# Tuning a minibinder against an archaeal nucleotidyltransferase

The target is a putative nucleotidyltransferase from Archaea, possibly just one domain of it.

Target sequence: MDRKAVLKLLEELKAEMKESLGDKLVGLLLFGSYSRGDYSASSDVDLVILAEGVLSRAERDLIDDLIAERSLRHDVVISAIVYPSKTFQEYSTPFLLSVKEDGIAI

Starting binder: SPAFQALVRKAKRRIIRAVRRGLSREELKDAIKEDLRALEELAGEDPENSAILRQVFRLFRRAARRSQ

Folding the sequences together gives this model.
């Protein structure tokens, strides 16, 4: 997928997550090759989902279903990690630093 | 861990590719059973790895519904 198509897909995915999670959805960040612009045809779509507090099992399952549906529809691996927003703000592991440096808010 | 993340990406790719190739439900199960076993082993009891593994299971289940 090209980058413009990925951004459109993520806007739609964010809207669907917002419908189900409401204020628990703090943000959606694109990172990795699509955010840097050095993606290829086989590149994964890498996401961080920022949540307020802890999501229930049902809420996590809903997110995973939305991601799975889009992955199959668009023939693309979507790799998403749910982080508490507070943890993302307070911690600076090498992974979190790369997301903060390269990430694009959707 | 890097090994866990690499296997997660590999498993997801294999599931998506299997659907594109039109594999049956049984062929899909056979294609990924070793990946799933290895993922469970690498995930251990880590809650975050378990959550990521559930993503893989959800993708598999949705893919299986599309297969015969």
């Amino acid at each position: 997928m090209d980058r413009k198509a990925v951004l459109k897909l993520l806007e739609e995915l964010k809207a669907e997550m917002k419908e189900s999670l409401g204020d628990k959805l703090v943000g959606l960040l694109l990172f990795g090759s699509y955010s840097r612009g050095d993606y290829s045809a086989s590149s994964d779509v890498d996401l961080v989902i920022l949540a307020e507090g802890v999501l229930s099992r049902a809420e996590r399952d809903l997110i995973d279903d939305l991601i799975a549906e889009r992955s199959l529809r668009h023939d693309v691996v979507i790799s998403a990690i749910v982080y508490p927003s507070k943890t993302f703000q307070e911690y600076s592991t090498p992974f979190l630093l790369s997301v903060k440096e390269d990430g694009i808010a959707i | 861990s890097p090994a866990f993340q690499a296997l997660v990406r590999k498993a997801k790719r294999r599931i998506i590719r299997a659907v594109r190739r039109g594999l049956s439900r049984e062929e899909l199960k056979d294609a990924i059973k070793e990946d799933l076993r290895a993922l469970e082993e690498l995930a251990g009891e880590d809650p975050e790895n378990s959550a990521i593994l559930r993503q893989v299971f959800r993708l598999f289940r949705r893919a299986a519904r599309r297969s015969q």

All structures and binding effects here are computed, not measured, and may be mistaken.

The 68-residue binder meets the target with two helices. Its first helix lies along target Val77, with arginines reaching the acidic loop residues Asp44 and Asp75. Its third rests against a target helix, where Ala68 and Leu72 offer nonpolar surface beside several acidic side chains. Each round makes replacements in the best binder so far, called the reference.

## Round 1

Arg54Gln, Arg62Met and Ala63Tyr alter the third helix. Arg54 lies against the like-charged target Arg57, Arg62 covers target Ala68, Glu69 and Leu72, and Ala63 touches that same leucine.

Predicted binding is sharply reduced, and no reliable pose emerges. Tyrosine may be too bulky beside target Leu72, though its effect cannot be separated from the others.

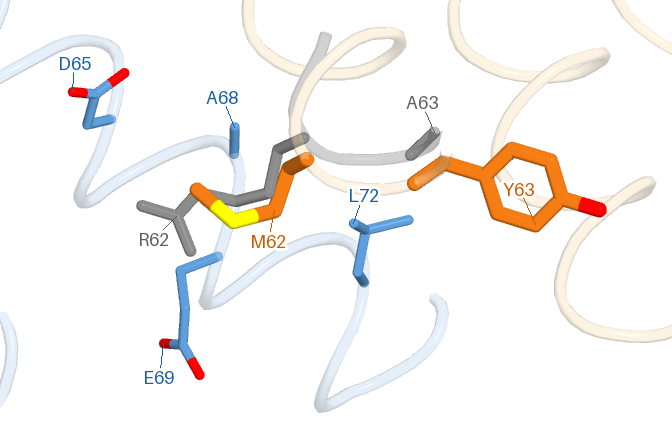
Arg62Met and Ala63Tyr near target Ala68, Glu69 and Leu72, with old side chains gray, new ones orange and target residues blue. Only one of the repeated predictions is pictured each time, with dashes for its possible hydrogen bonds; the text goes by what most predictions agree on, which may be fewer bonds.

## Round 2

Ile16Leu reshapes a side chain touching target Ser71, Asp75 and Val77, while Leu59Gln changes one resting on target Ala68 and Leu72.

The pair is predicted to impair binding severely, leaving the binder's placement uncertain. A polar amide probably suits that nonpolar patch less well than leucine.

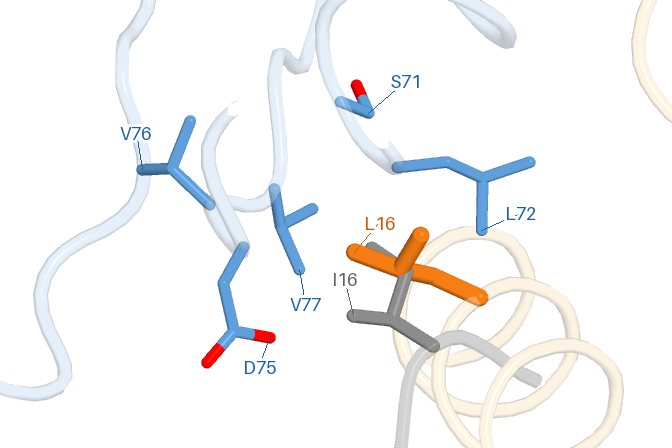
Ile16Leu beside target Ser71, Asp75 and Val77.

## Round 3

Ile16Val trims the same isoleucine by one carbon. Phe60Tyr adds a hydroxyl to a ring with no stable target contact.

Predicted binding is improved, and this becomes the reference. Val16 touches only target Asp75, and Tyr60 stays off the interface. The contacts do not explain the gain; the helices may simply settle more comfortably.

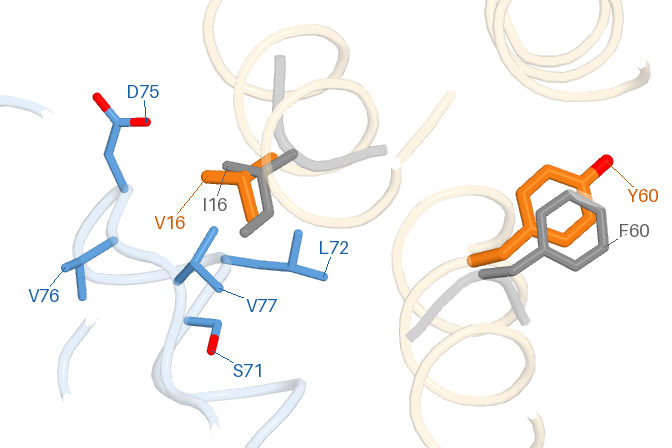
Ile16Val and Phe60Tyr, shown with target Ser71, Asp75 and Val77.

## Round 4

Lys12Met uncharges a residue lying on target Val77. Arg62Lys shortens one that covers target Ala68 and Leu72 and, in the reference, forms a salt bridge with Glu69.

By the model, this variant is less likely to bind. Met12 keeps the valine contact, and Lys62 pairs with both target Asp65 and Glu69. An extra salt bridge evidently guarantees nothing.

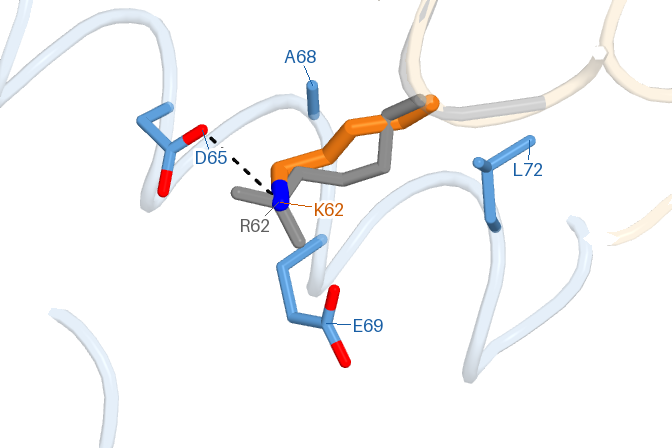
Arg62Lys among target Asp65, Ala68, Glu69 and Leu72.

## Round 5

Arg9Lys, Ala51Asp and Arg54Asp come together. Arg9 now just grazes target Asp44, Ala51 grazes target Arg60, and Arg54 sits near target Arg57 and Arg60.

Predicted binding is reduced. Yet all three newcomers find opposite charges: Lys9 meets target Asp44 and Asp46, Asp51 meets Arg60, and Asp54 meets Arg57. Binder Arg62 loses its bridge to target Glu69. Exposed ion pairs may barely repay the cost of displacing water.

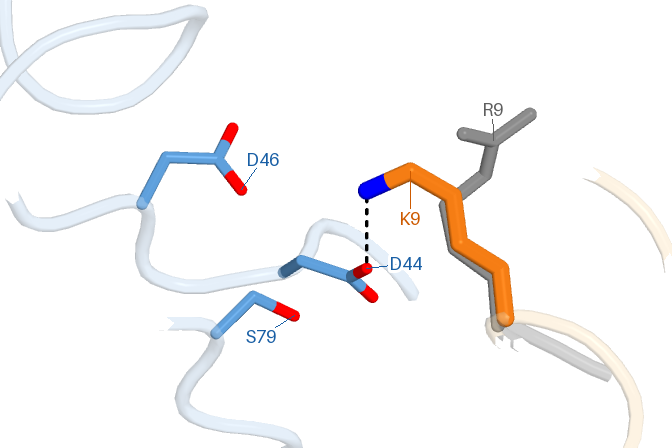
Arg9Lys near target Asp44 and Asp46.

## Round 6

Ala51Arg enlarges the residue beside target Arg60. Leu59Met and Arg62Pro replace two that cover target Ala68 and Leu72.

The set is expected to reduce affinity greatly, and it gives no dependable pose. Proline is a natural suspect because it breaks a helix's backbone hydrogen bonding.

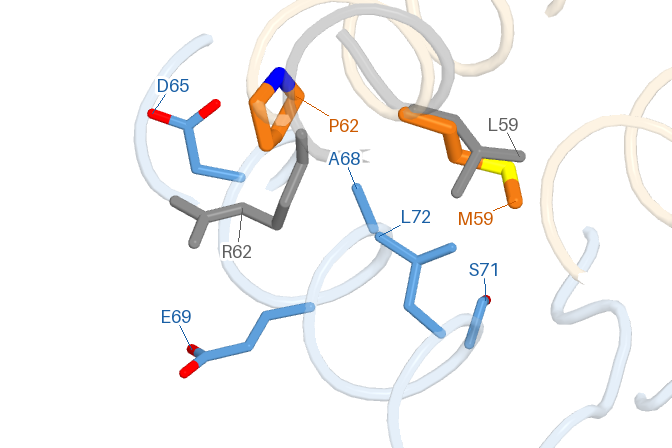
Arg62Pro and Leu59Met opposite target Ala68, Glu69 and Leu72.

## Round 7

Arg20Ser, Arg58Ala and Arg66Asp each remove an arginine. Arg20 pairs with target Asp75, Arg58 with target Asp61 and Asp65, and Arg66 with target Glu69 while lying on Leu72.

Predicted binding is essentially unchanged, so the reference stays. Those bridges vanish, as does binder Arg62's, while Ala58 still rests on target Asp64. These charge pairs appear dispensable, unless losses and gains cancel.

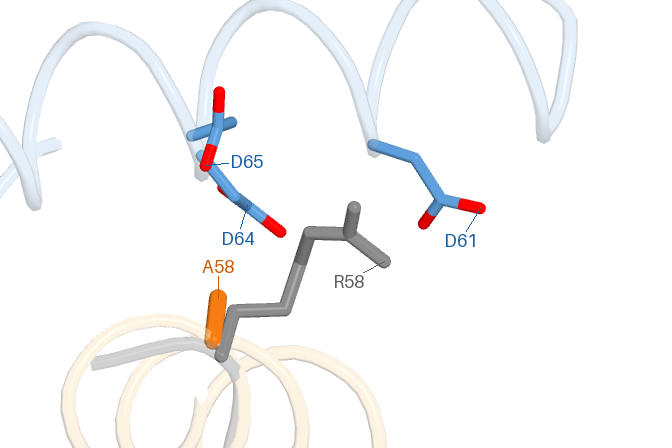
Arg58Ala facing target Asp61, Asp64 and Asp65.

## Round 8

Arg13Lys changes a residue that pairs with target Asp44 and lies on Val77. Ala51Gln and Arg54Met change those near target Arg60 and Arg57.

The model makes binding less likely. Lys13 retains both contacts, Gln51 hydrogen-bonds to target Arg60, and Met54 leaves the interface. Binder Arg62 again lets go of target Glu69, but the cause of the decline is unclear.

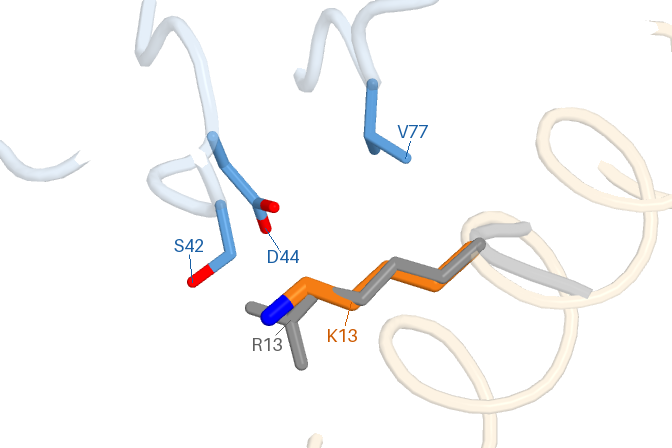
Arg13Lys beside target Asp44 and Val77.

## Round 9

Arg9Glu reverses a charge near target Asp44. Gln55Ile replaces a side chain that touches target Asp64 and hydrogen-bonds to the backbone of Ala80.

Predicted binding falls steeply, with no trustworthy pose. Glutamate would face an acidic loop, and isoleucine cannot supply that hydrogen bond; either could matter.

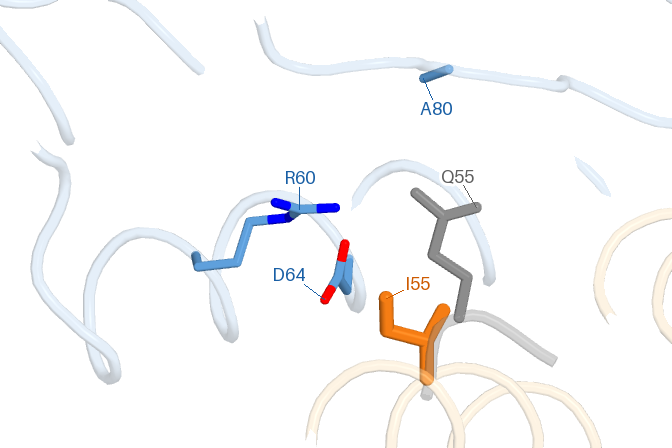
Gln55Ile near target Asp64 and Ala80.

## Round 10

Arg17Gln, Arg21Gln, Arg54Gln and Arg58Ser strip away positive charge. Arg17 brushes target Ser42, Arg21 has no steady partner, Arg54 abuts target Arg57, and Arg58 bridges target Asp61 and Asp65.

Expected affinity stays about level, and the reference stands. Gln17 and Gln21 make no lasting contact, Gln54 skims target Asp64, and Ser58 rests on it. Again, a small residue seems sufficient at position 58.

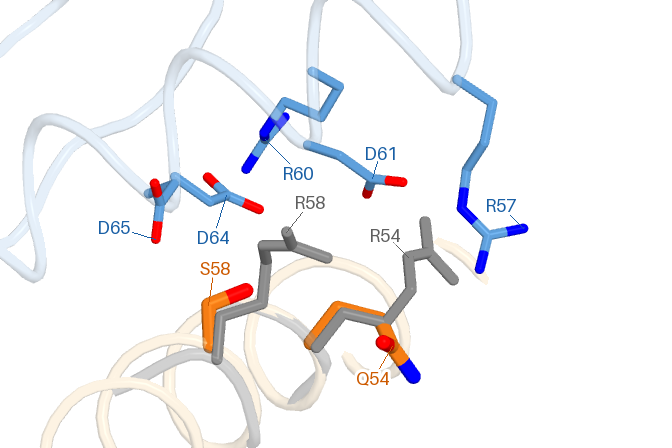
Arg58Ser and Arg54Gln with target Arg57, Asp61, Asp64 and Asp65.

## Round 11

Lys12Ala shortens the residue on target Val77, Val16Ile restores the original isoleucine beside target Asp75, and Arg66His replaces a partner of target Glu69 and Leu72.

Together they are predicted to impair binding badly. Ala12 still touches the valine, Ile16 regains target Ser71 and Val77, and His66 loses contact. With round 3, this suggests that valine fits position 16 better, though neither round isolates it.

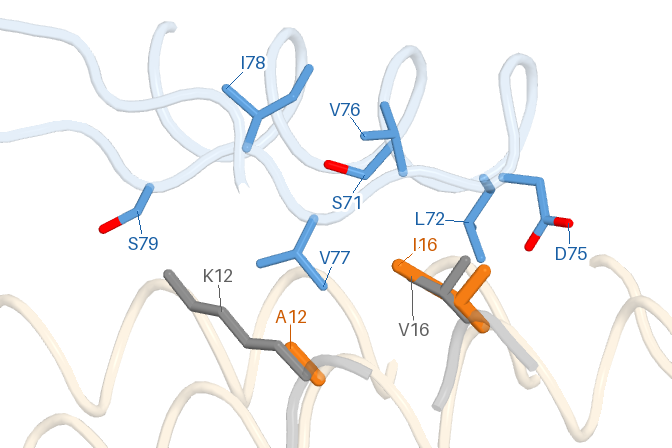
Val16Ile and Lys12Ala along target Ser71, Asp75 and Val77.

## Round 12

The replacements are Arg20Gly, Ala51Asp, Arg62Asn and Arg66Asn. Arg20 pairs with target Asp75, Ala51 grazes target Arg60, and Arg62 and Arg66 both engage target Glu69 and Leu72.

Predicted binding is much reduced. Asp51 pairs with target Arg60 and Asn62 hydrogen-bonds to target Asp65, but Gly20 loses contact and Leu72 is less covered. Glycine and asparagine also favor helices poorly, which may contribute.

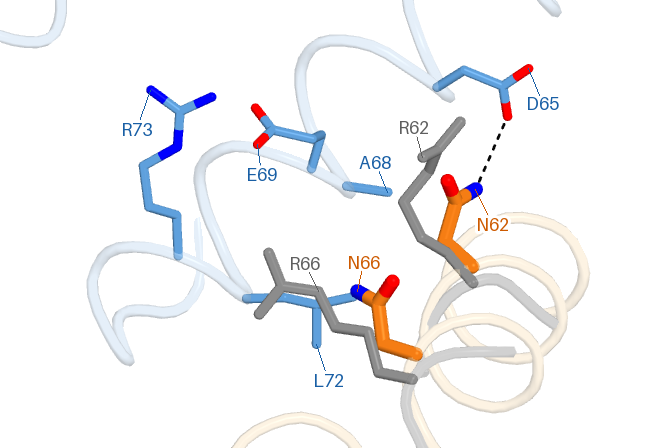
Arg62Asn and Arg66Asn opposite target Asp65, Glu69 and Leu72.

## Round 13

Lys12Phe, Arg54Ala and Arg62Phe replace residues lying on target Val77, Arg57 and the Ala68–Leu72 patch, respectively.

This variant is far less likely to bind, by the model, which cannot place it reliably. Rigid rings may fit poorly where flexible chains lay.

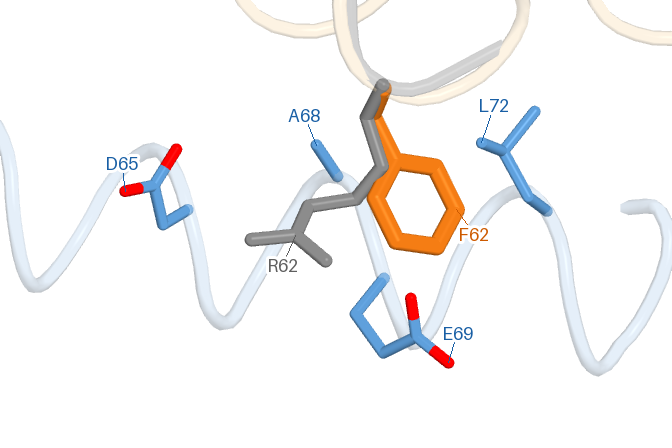
Arg62Phe near target Ala68, Glu69 and Leu72, with the variant laid onto the reference's pose.

## Round 14

Arg54Met, Arg58Phe and Leu59Phe make the third helix greasier. The old residues meet target Arg57, the acids around Asp64, and the Ala68–Leu72 patch, respectively.

Expected affinity drops markedly, and the binder adopts another pose. Met54 meets target Ile81, Tyr83 and Phe95, Phe58 meets target Phe31, Phe95 and Val99, and Phe59 has no steady partner. The added nonpolar surface may draw the binder toward a competing patch.

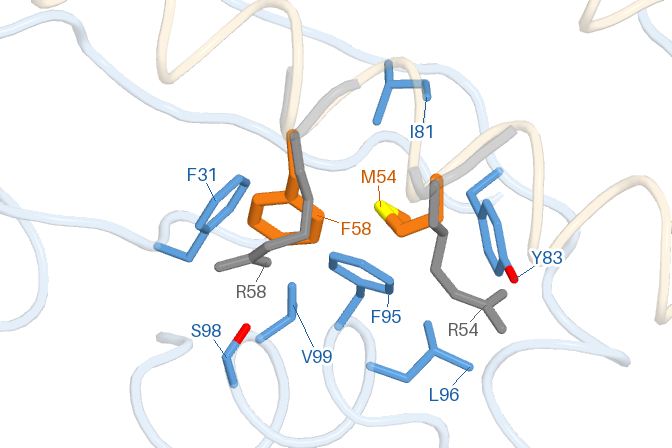
Arg58Phe and Arg54Met near target Phe31, Tyr83 and Phe95, with the old binder laid onto the variant's pose.

## Round 15

Arg9Trp, Ala51Ile, Arg58Gln and Arg62His come next. Arg9 and Ala51 graze target Asp44 and Arg60, while Arg58 and Arg62 pair with target Asp61, Asp65 and Glu69.

Predicted binding is greatly reduced. Without a credible pose the cause is open, although tryptophan seems ill suited to an acidic loop.

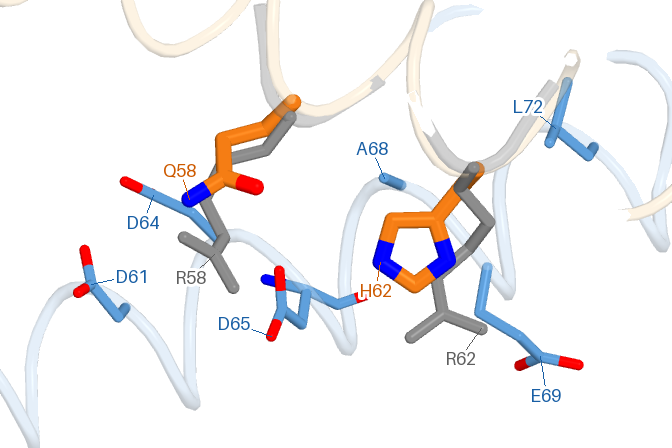
Arg62His and Arg58Gln facing target Asp61, Asp65 and Glu69.

## Round 16

Ile52Gln changes a residue with no stable target contact. Arg58Ser and Arg62Lys replace the partners of target Asp61, Asp65 and Glu69.

The combination is expected to enhance affinity and becomes the reference. Gln52 brushes target Ile81, Ser58 rests on target Asp64, and Lys62 bridges target Asp65 and Glu69. The latter two replacements appeared earlier without a gain, so glutamine or this particular pairing may be responsible.

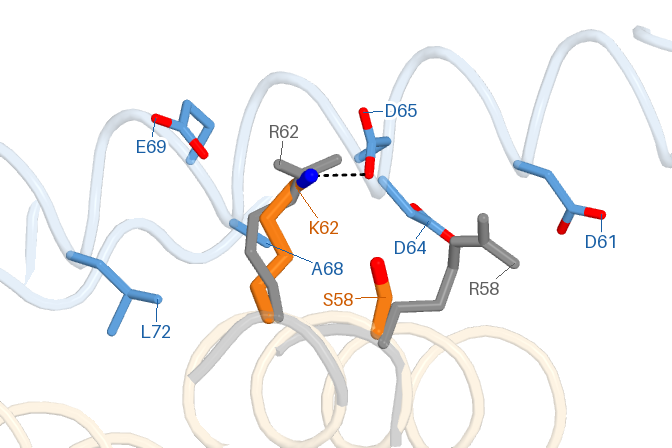
Arg62Lys and Arg58Ser with target Asp64, Asp65 and Glu69.

## Round 17

Ala38Gln alters the second helix, off the interface. Gln55Leu removes the hydrogen bond to the backbone of target Ala80.

Predicted binding is strongly impaired. Leu55 lies on target Asp64 and Gln38 makes no steady contact. Binder Arg9 and Lys62 lose their bridges to target Asp46 and Glu69, hinting at a shift that either replacement could cause.

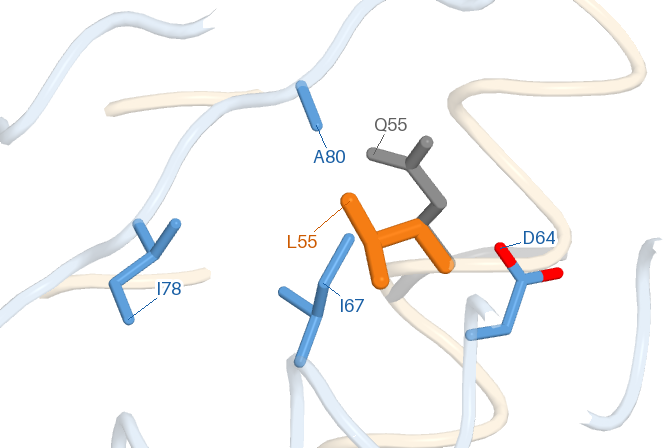
Gln55Leu among target Asp64, Ile67 and Ala80.

## Round 18

Lys12Met, Gln55Leu, Ser58Ala and Lys62Ala are combined. Lys12 lies on target Val77, Gln55 bonds to target Ala80, Ser58 touches target Asp64, and Lys62 spans target Asp65 to Leu72.

By the model, binding is more likely, and all four are kept. Met12 and Ala58 preserve their contacts, Leu55 reaches target Ile67 as well as Asp64, and Ala62 only skims the surface. Binder Arg61 picks up target Asp65. Perhaps the helix-friendly alanines let leucine seat better than in round 17.

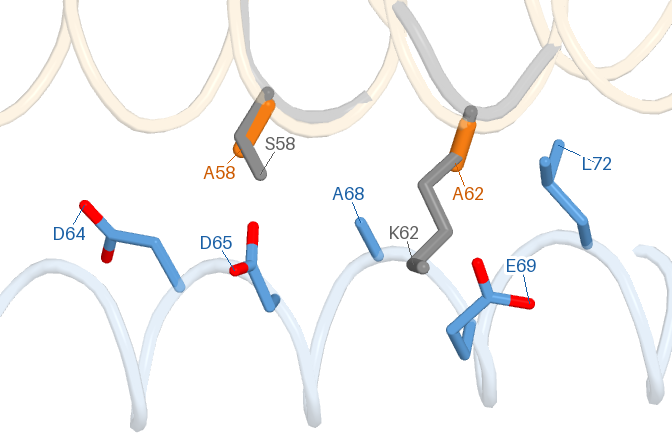
Lys62Ala and Ser58Ala opposite target Asp64, Ala68 and Leu72.

## What the predictions favor

The round 18 design is the best overall, with a confidently modelled interface and predicted binding far better than at the start. It carries Lys12Met, Ile16Val, Ile52Gln, Gln55Leu, Arg58Ala, Phe60Tyr and Arg62Ala.

Final binder: SPAFQALVRKAMRRIVRAVRRGLSREELKDAIKEDLRALEELAGEDPENSAQLRLVFALYRAAARRSQ

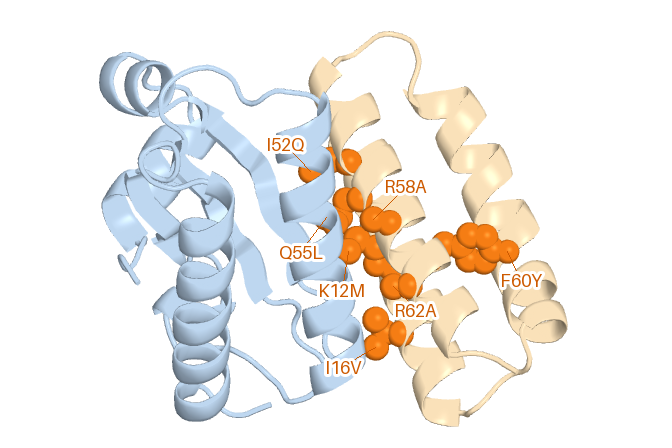
The final complex, with the target pale blue, the binder pale orange and side chains that differ from the start as orange spheres.

The predictions favor modestly sized nonpolar side chains at the center: binder Leu59 and Val19 on target Leu72, Met12 on Val77, Val16 beside Asp75, and Leu55 on Ile67. Leu55 succeeds only alongside other changes, including small residues at 58 and 62; in that design, binder Gln52 supplies the hydrogen bond to target Ala80.

Around this center, binder Arg9 and Arg13 suit the acidic loop at target Asp44. Binder arginines 20, 61, 65 and 66 meet target Asp75, Asp65 and Glu69, although extra salt bridges do not reliably improve predicted binding.

The variants argue against aromatic rings on the contact face, proline or glycine in the helices, a negative charge at position 9, and replacing Leu59. Because replacements always came in groups, these preferences remain inferences.